The target was a DUF423-domain-containing protein from Trypanosomatidae, with the sequence: MMSLKSAHVPMMLVGAIGASSFAMDYVGSRLKTKLNMRQRRSWLIANQYHMSHTVALAAIAWMMTLAKESPEASSRLQKGFYLVMAGAFGFAGSIYSLSLRWCPKFMGPLTPTSGLVLVLGWINVGLAGLYW

The starting binder was an antibody Fv, with the sequence: VH: QVQLVQSGAEVKKPGSSVKVSCKASGYTFSDYEIEWVRQAPGQGLEWMGIIIILFGLPDYNQRFKGRVTITADESTSTAYMELSSLRSEDTAVYYCARSQYEDDELETLWGQGTLVTVSS VL: DIVMTQTPLSLSVTPGQPASISCRSSQSLVDFTGDTFLHWYLQKPGQSPQLLIYEVSNRASGVPDRFSGSGSGTDFTLKISRVEAEDVGVYYCMQDLQHPYTFGQGTKLEIK

Co-folded model of the target and the binder:
């Protein structure tokens, strides 16, 4: 649906994910709830993935604009962008939800599945190098 | 002192609603969650739901399927549980509770309980 | 929903004798970090519930060391080494791994 050569939606998504990473850090630091020490450490790890992949997504979005002269590289970068986004958001989001004991039926399997999606996303980013 | 004080006992007719209050004191109300648990006479404990007060964000036990509403008022440090379409089976003591990990130890605080009697 | 099943539902014990209460969950209570979210509560007559044991085996503050918990995965046990008169009440196991939180049916402990 989205144009491979448009940065509008990718940059808007990066902005939203980046802002949400700060918001979730604030939540983790303030909210005194049933989070034990290991869950708080997992929250911090999830937040680190959240922010680091925000930066990675911004870089991928930039690479999409630079690769517009190569349809194969652009296609791989676009797949990589949305797979990395889905994987990173799913990974961090599932850990946040599990720590708060919310939506357990869905969130349990989501964490490892998101890790696999994330790996596939990075593979697509790497494959773009074959066509650049 | 840190405590949860609930509203007094109520007698209600079937089909009506009840709203139980839980006033917190001695701690920063908005930093915590408040849970609601009920206990029918001679029966066990049943979890009704929880609210993350910071966001006003509740989650409910689906057994109550739209009949329970949990809210909080930060200005008065008071949480509320409203149960609608009351039935005789809803006769119970209703508790509010707060739980947290402090220094990796689980600590709990319970209100005194509020008896709600539903009779025709 | 996670179903918590306690046995026995009623227990009559001579003072000074041990007591043991079992709790079984319908699924593992181990969370994504490897911790197990099974707790024990005691409700003394006329009182609100109070936490006794958290995360299987950790005694809550002020709980005598005659209380101990054990178990893993889906099978858990609360033991009282020497029952005293003040231990009378109803004991509940409870899981807070996921919403909705659920309790066992309760085990009423009485003194013979």
């Amino acid at each position: 649906m989205m144009s491979l050569k448009s940065a509008h939606v990718p940059m808007m998504l990066v902005g939203a994910i980046g802002a949400s990473s700060f918001a979730m850090d604030y939540v983790g630091s303030r909210l005194k709830t049933k989070l034990n020490m290991r869950q708080r450490r997992s929250w911090l790890i999830a937040n680190q993935y959240h922010m680091s992949h925000t930066v990675a997504l911004a870089a991928i979005a930039w690479m999409m604009t630079l690769a517009k002269e190569s349809p194969e590289a652009s296609s791989r970068l676009q797949k990589g962008f949305y797979l990395v986004m889905a994987g990173a958001f799913g990974f961090a989001g599932s850990i946040y939800s599990l720590s708060l004991r919310w939506c357990p039926k869905f969130m349990g399997p989501l964490t490892p599945t998101s890790g696999l999606v994330l790996v596939l996303g990075w593979i697509n980013v790497g494959l773009a190098g074959l066509y650049w | 002192q840190v405590q949860l004080v609930q509203s007094g006992a109520e007698v209600k007719k079937p089909g009506s609603s009840v709203k139980v209050s839980c006033k917190a004191s001695g701690y920063t109300f908005s930093d915590y969650e408040i849970e609601w648990v009920r206990q029918a006479p001679g029966q066990g404990l049943e979890w009704m739901g929880i609210i993350i007060i910071l966001f006003g964000l509740p989650d409910y036990n689906q057994r109550f399927k739209g009949r329970v509403t949990i809210t909080a008022d930060e200005s008065t440090s008071t949480a509320y549980m409203e149960l609608s379409s009351l039935r005789s089976e809803d006769t119970a003591v209703y508790y509010c509770a707060r739980s947290q990990y402090e220094d990796d130890e689980l600590e709990t605080l319970w209100g005194q309980g509020t008896l709600v009697t539903v009779s025709s | 929903d996670i179903v918590m099943t306690q046995t026995p539902l009623s227990l009559s014990v001579t003072p000074g004798q041990p007591a043991s209460i079992s709790c079984r969950s319908s699924q593992s209570l181990v969370d994504f970090t490897g911790d197990t979210f099974l707790h024990w509560y005691l409700q003394k007559p006329g009182q609100s519930p109070q936490l006794l044991i958290y995360e299987v085996s950790n005694r809550a503050s002020g709980v005598p060391d005659r209380f101990s918990g054990s178990g893993s995965g889906t099978d858990f046990t609360l033991k009282i080494s020497r029952v005293e008169a003040e231990d009378v009440g109803v004991y509940y196991c409870m899981q807070d791994l996921q919403h909705p939180y659920t309790f066992g049916q309760g085990t009423k402990l009485e003194i013979k």

The site comprised the target loop from Leu31 to Asn36, the helices flanking it, and a second stretch around Arg101 and Trp102. It mixed basic residues (Arg30, Lys32, Lys34, Arg38, Arg101) with nonpolar ones (Val27, Leu31, Ile95, Leu98, Trp102). Numbering ran sequentially along each chain, without an antibody scheme. All structures and effects described here were computed by a prediction model, not measured, and real binding may differ.

The first design carried heavy-chain F55L in CDR-H2, where phenylalanine had rested against target Val27. The mutation was predicted to enhance binding over the start, and this design became the reference, the basis for further mutations. Leucine only grazed Val27, and light-chain Asp96 lost its salt bridge to target Arg101, so the contacts did not explain the gain.

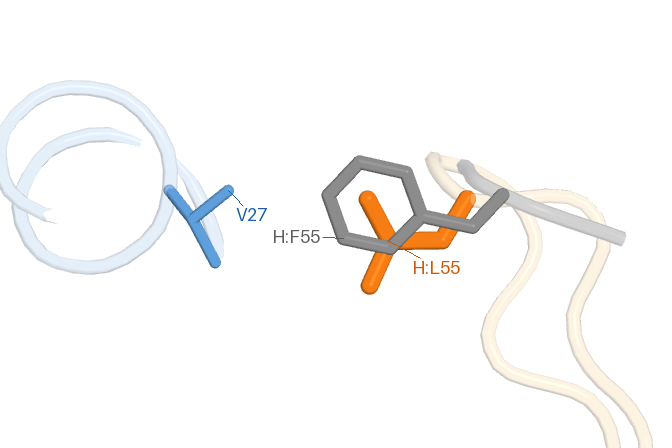
Heavy-chain F55L beside target Val27, with the old side chain in gray, the new one in orange and the target in blue. Each close-up shows one of several predicted models, with close polar atoms joined by dashes; the text counts only contacts that most of the models share.

Heavy-chain D31L+D104G was combined with light-chain D35N. Heavy-chain Asp31 (CDR-H1) had formed a salt bridge with target Arg30 and a backbone hydrogen bond with Lys32, while heavy-chain Asp104 (CDR-H3) bonded to the backbone of target Met37. Light-chain Asp35 (CDR-L1) had engaged target Asn36 and Arg38. With these mutations introduced, predicted affinity fell sharply. The binder could not be placed reliably. Stripping negative charge from opposite a basic site was a plausible cause, although no single mutation could be blamed.

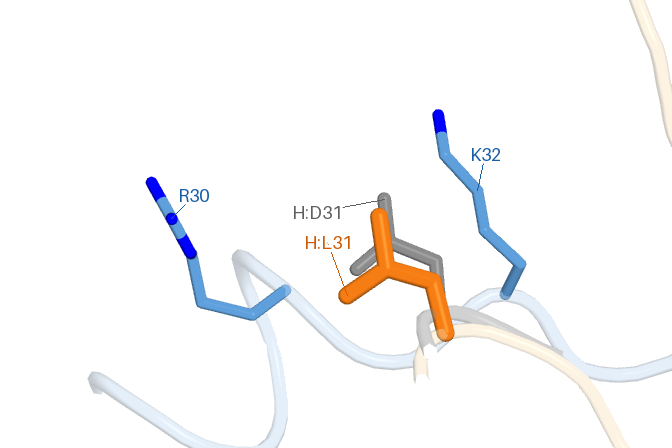
Heavy-chain D31L with target Arg30 and Lys32.

Light-chain F37W enlarged a CDR-L1 ring that lay against target Gln39 and Arg101. The design was a predicted regression from the reference. Tryptophan kept both contacts and reached target Asn36, but heavy-chain Tyr101 lost its backbone bond to target Thr33, and light-chain Phe32 left target Gln39. In this background, accommodating the larger ring may have cost more than it returned.

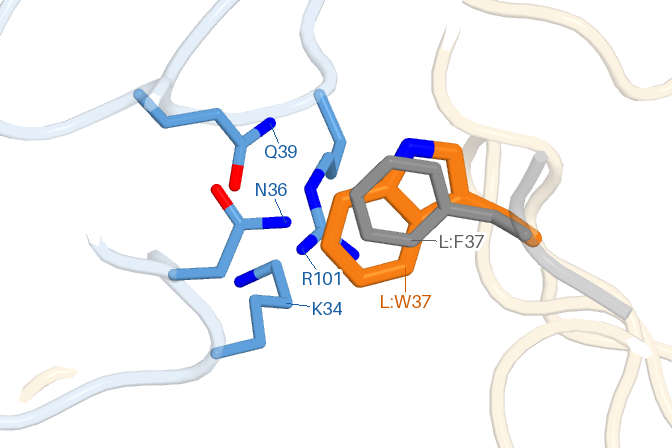
Light-chain F37W among target Lys34, Asn36, Gln39 and Arg101.

Heavy-chain D104F replaced the aspartate that touched target Met37 and hydrogen-bonded to its backbone. Given this mutation, modelled binding dropped. Phenylalanine still met Met37, but its ring could not supply the hydrogen bond, a likely part of the cost. Heavy-chain Asp31 and Tyr32 also lost contacts with target Lys32.

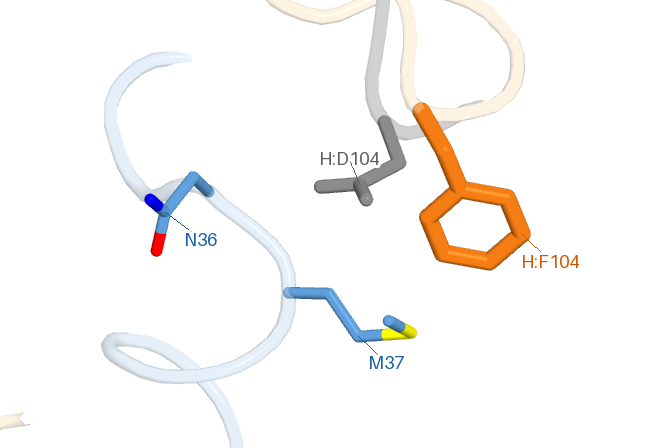
Heavy-chain D104F beside target Asn36 and Met37.

Heavy-chain P58T altered a CDR-H2 proline that had no consistent contact with the target. The prediction was enhanced binding, and F55L+P58T became the reference. Threonine merely brushed target Trp102, but heavy-chain Asp31 settled against target Arg30 and light-chain Asp96 regained its salt bridge to target Arg101. The benefit was probably indirect, perhaps from releasing the backbone restraint of proline.

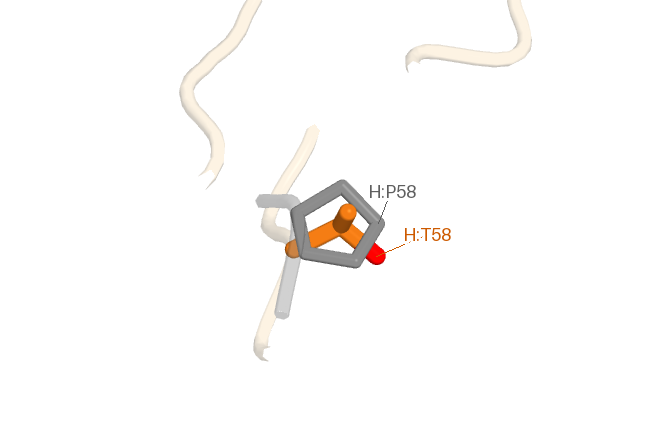
Heavy-chain P58T, with no target residue near enough to be drawn.

Light-chain F37W was then placed in the new reference, where phenylalanine again contacted target Gln39 and Arg101. With tryptophan introduced, computed affinity fell. The ring added target Asn36 as before, while light-chain Phe32 left target Gln39 and light-chain Thr33 lost its backbone bond to target Arg38. This suggested some disturbance of the surrounding CDR-L1 loop.

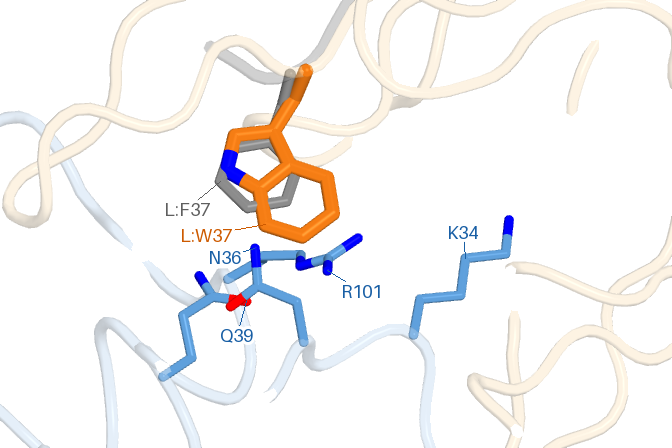
Light-chain F37W with target Lys34, Asn36, Gln39 and Arg101.

Heavy-chain S99D put a carboxylate in CDR-H3, where serine had touched target Lys34. In the prediction, this was a step back from the reference. Despite the nearby positive charge, aspartate found no stable partner, and heavy-chain Asp31 and Tyr32 lost contacts with target Lys32. Heavy-chain Glu33 and Glu35 already faced the same target loop, so another acid may have crowded like charges together.

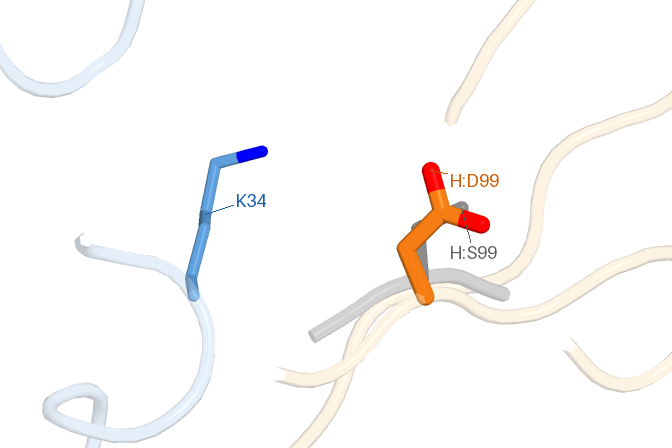
Heavy-chain S99D beside target Lys34.

Light-chain F32D replaced a CDR-L1 ring nestled among target Gln39, Ser42, Ile95 and Leu98. Predicted binding dropped with this change. Aspartate retained only a glancing contact with Leu98, and light-chain Asp31 lost its hydrogen bond to target Gln39. A short, charged side chain was presumably a poor cover for this partly nonpolar helical surface.

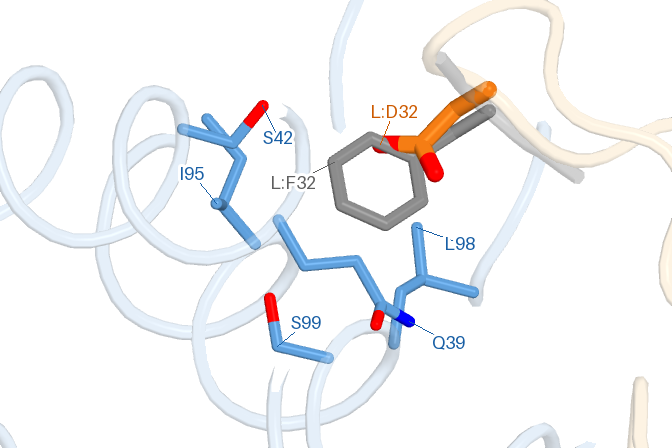
Light-chain F32D with target Gln39, Ser42, Ile95, Leu98 and Ser99.

Heavy-chain Y32D+D104T was paired with light-chain D31V. The original residues had, respectively, leaned on target Lys32, bonded to the backbone of target Met37 and bonded to target Gln39. The combination was predicted to reduce binding. The new aspartate and valine made no lasting contact, and threonine scarcely reached Met37. Each mutation removed an interaction, so their shares of the loss could not be separated.

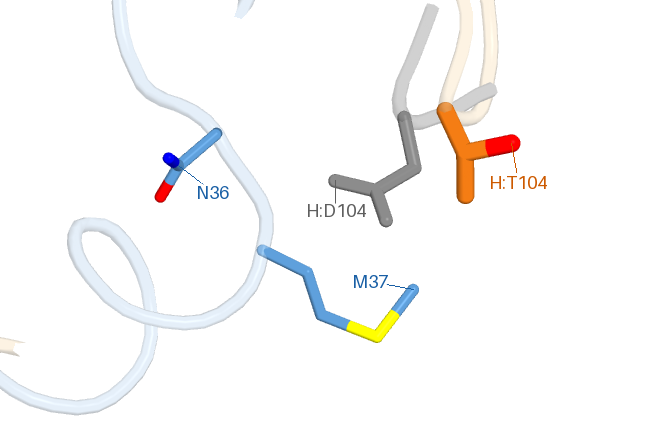
Heavy-chain D104T beside target Asn36 and Met37.

Another design joined heavy-chain T58M to light-chain D96E+Y101D in CDR-L3. The threonine had skimmed target Trp102, the aspartate had formed salt bridges with target Lys34 and Arg101, and the tyrosine had lain against those same basic residues. With this set introduced, expected affinity fell. Glutamate preserved the salt bridges, whereas methionine and the new aspartate did not hold on to the target. Loss of the tyrosine packing was a reasonable explanation, but it was not tested alone.

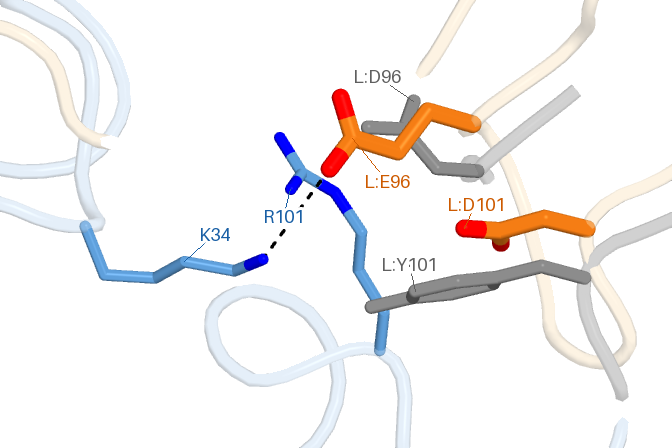
Light-chain D96E+Y101D with target Lys34 and Arg101.

Heavy-chain I52D changed a CDR-H2 isoleucine that sat against target Leu31 and Trp102. The result was a large predicted regression from the reference. No dependable bound arrangement emerged, so new contacts could not be assigned. The likely cause was the cost of stripping water from a carboxylate to place it against nonpolar side chains.

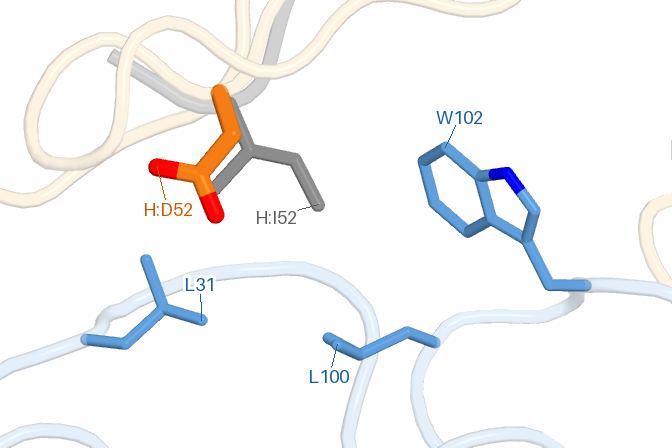
Heavy-chain I52D, overlaid on the pose of the reference, with target Leu31, Leu100 and Trp102.

Heavy-chain E33A+S99D was combined with light-chain F37W. The glutamate, in CDR-H1, had hydrogen-bonded to target Thr33, the serine had touched target Lys34, and the phenylalanine had met target Gln39 and Arg101. This design was a predicted improvement and became the reference, with all three mutations carried forward. Alanine made only slight contact, but heavy-chain Asp99 now bonded to target Thr33 through both backbone and side chain and formed a salt bridge with target Lys34. Tryptophan again added target Asn36, and heavy-chain Ile50 closed onto target Lys34 and Trp102.

Because S99D and F37W had each been unfavorable alone in the same background, their effects evidently depended on context. Removing the glutamate may have relieved repulsion and made room for aspartate to take over its role. E33A was never tested alone, however, so the credit belonged to the combination.

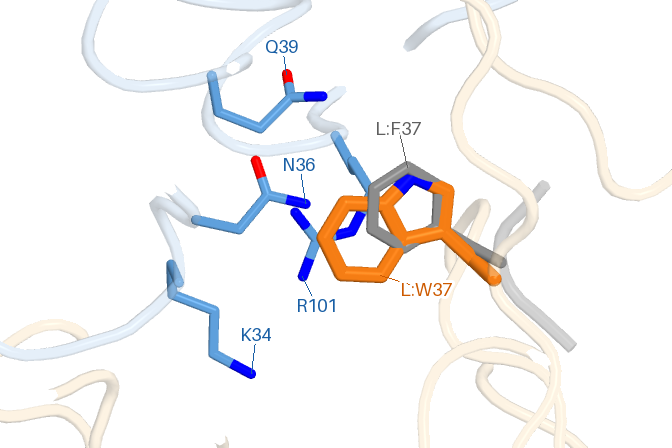
Light-chain F37W near target Lys34, Asn36, Gln39 and Arg101.

Heavy-chain Y32E exchanged the CDR-H1 ring lying along target Lys32 for an acid. Given this mutation, computed binding dropped. Glutamate formed no salt bridge with the lysine and only grazed target Thr33, to which heavy-chain Asp99 lost a hydrogen bond. Aromatic packing along the lysine appeared to be worth more here than an opposite charge.

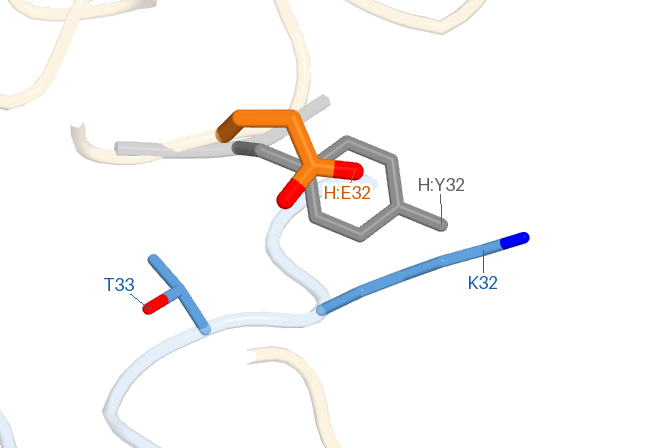
Heavy-chain Y32E beside target Lys32 and Thr33.

Heavy-chain L57P+Q100M was tested with light-chain D35Q. The CDR-H2 leucine had rested on target Trp102, the CDR-H3 glutamine had lightly touched target Lys32 and Thr33, and the aspartate had a hydrogen bond to target Asn36 and a salt bridge to Arg38. The prediction was greatly reduced binding. The modelled complex was too uncertain for contacts to be read. Proline may have distorted CDR-H2, or the lost charge may have mattered, as both designs that neutralized light-chain Asp35 fared very poorly. Neither isolated that position.

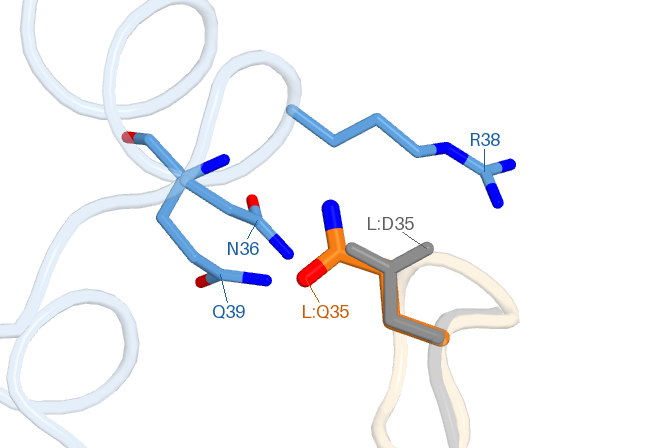
Light-chain D35Q, overlaid on the pose of the reference, with target Asn36, Arg38 and Gln39.

Heavy-chain L54V shortened a CDR-H2 side chain that spanned target Val27, Arg30 and Leu31. With valine introduced, predicted affinity fell. Only the Val27 contact remained, and no other contacts changed. Valine was still hydrophobic but probably lacked the reach to cover this patch.

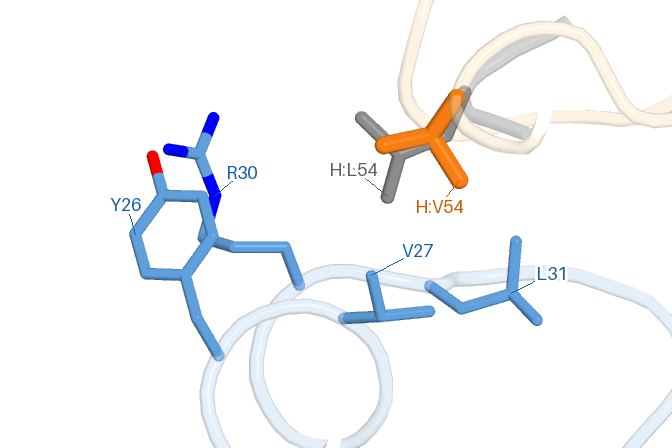
Heavy-chain L54V with target Tyr26, Val27, Arg30 and Leu31.

Light-chain D96Q neutralized the CDR-L3 aspartate that held target Arg101 by a salt bridge and a backbone hydrogen bond. The prediction showed essentially no change from the reference, which was retained. Glutamine kept the backbone bond without the salt bridge. Heavy-chain Glu35 and Asp99 also lost their salt bridges to target Lys34, and the contacts did not explain why these losses cost so little.

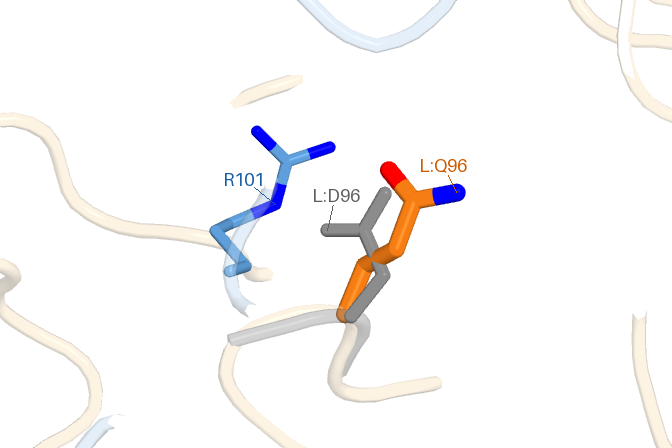
Light-chain D96Q beside target Arg101.

The best design overall carried heavy-chain E33A+F55L+P58T+S99D and light-chain F37W. It was predicted to bind far better than the start, and its interface was modelled with confidence. Its sequence was: VH: QVQLVQSGAEVKKPGSSVKVSCKASGYTFSDYAIEWVRQAPGQGLEWMGIIIILLGLTDYNQRFKGRVTITADESTSTAYMELSSLRSEDTAVYYCARDQYEDDELETLWGQGTLVTVSS VL: DIVMTQTPLSLSVTPGQPASISCRSSQSLVDFTGDTWLHWYLQKPGQSPQLLIYEVSNRASGVPDRFSGSGSGTDFTLKISRVEAEDVGVYYCMQDLQHPYTFGQGTKLEIK

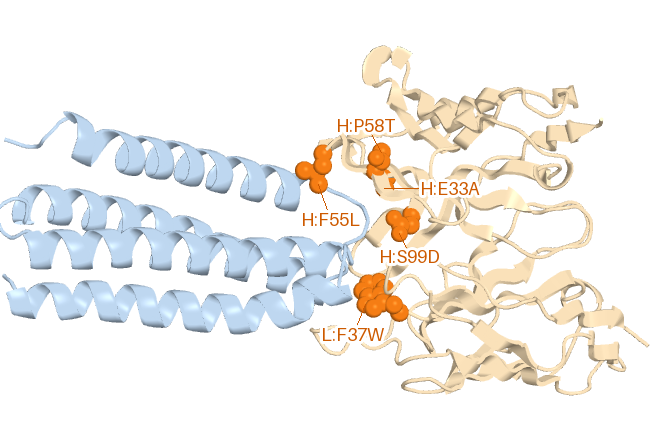
The whole final complex, with the target in pale blue, the binder in pale orange and the side chains that differ from the start as orange spheres.

Taken together, the predictions favored a binder that covered the target's nonpolar patches with sufficiently large hydrophobic side chains. These were heavy-chain Ile52 against target Leu100 and Trp102, heavy-chain Leu54 across target Val27, Arg30 and Leu31, and light-chain Phe32 against target Ile95 and Leu98. On the heavy chain, they also favored an aromatic ring at position 32 along target Lys32, leucine over phenylalanine at 55 and threonine over proline at 58.

The favored polar contacts came largely from aspartates: heavy-chain Asp104 at the backbone of target Met37 and, on evidence from combined mutations only, heavy-chain Asp31 at target Arg30 and light-chain Asp35 at target Asn36 and Arg38. Heavy-chain Asp99 and light-chain Trp37 were favored only as a set with heavy-chain Ala33, whereas the charge at light-chain position 96 appeared dispensable. The predictions argued against shortening heavy-chain Leu54, removing several interface acids at once, crowding acids around target Lys34, or trading a packed hydrophobic or aromatic residue for an acid simply because the site was basic.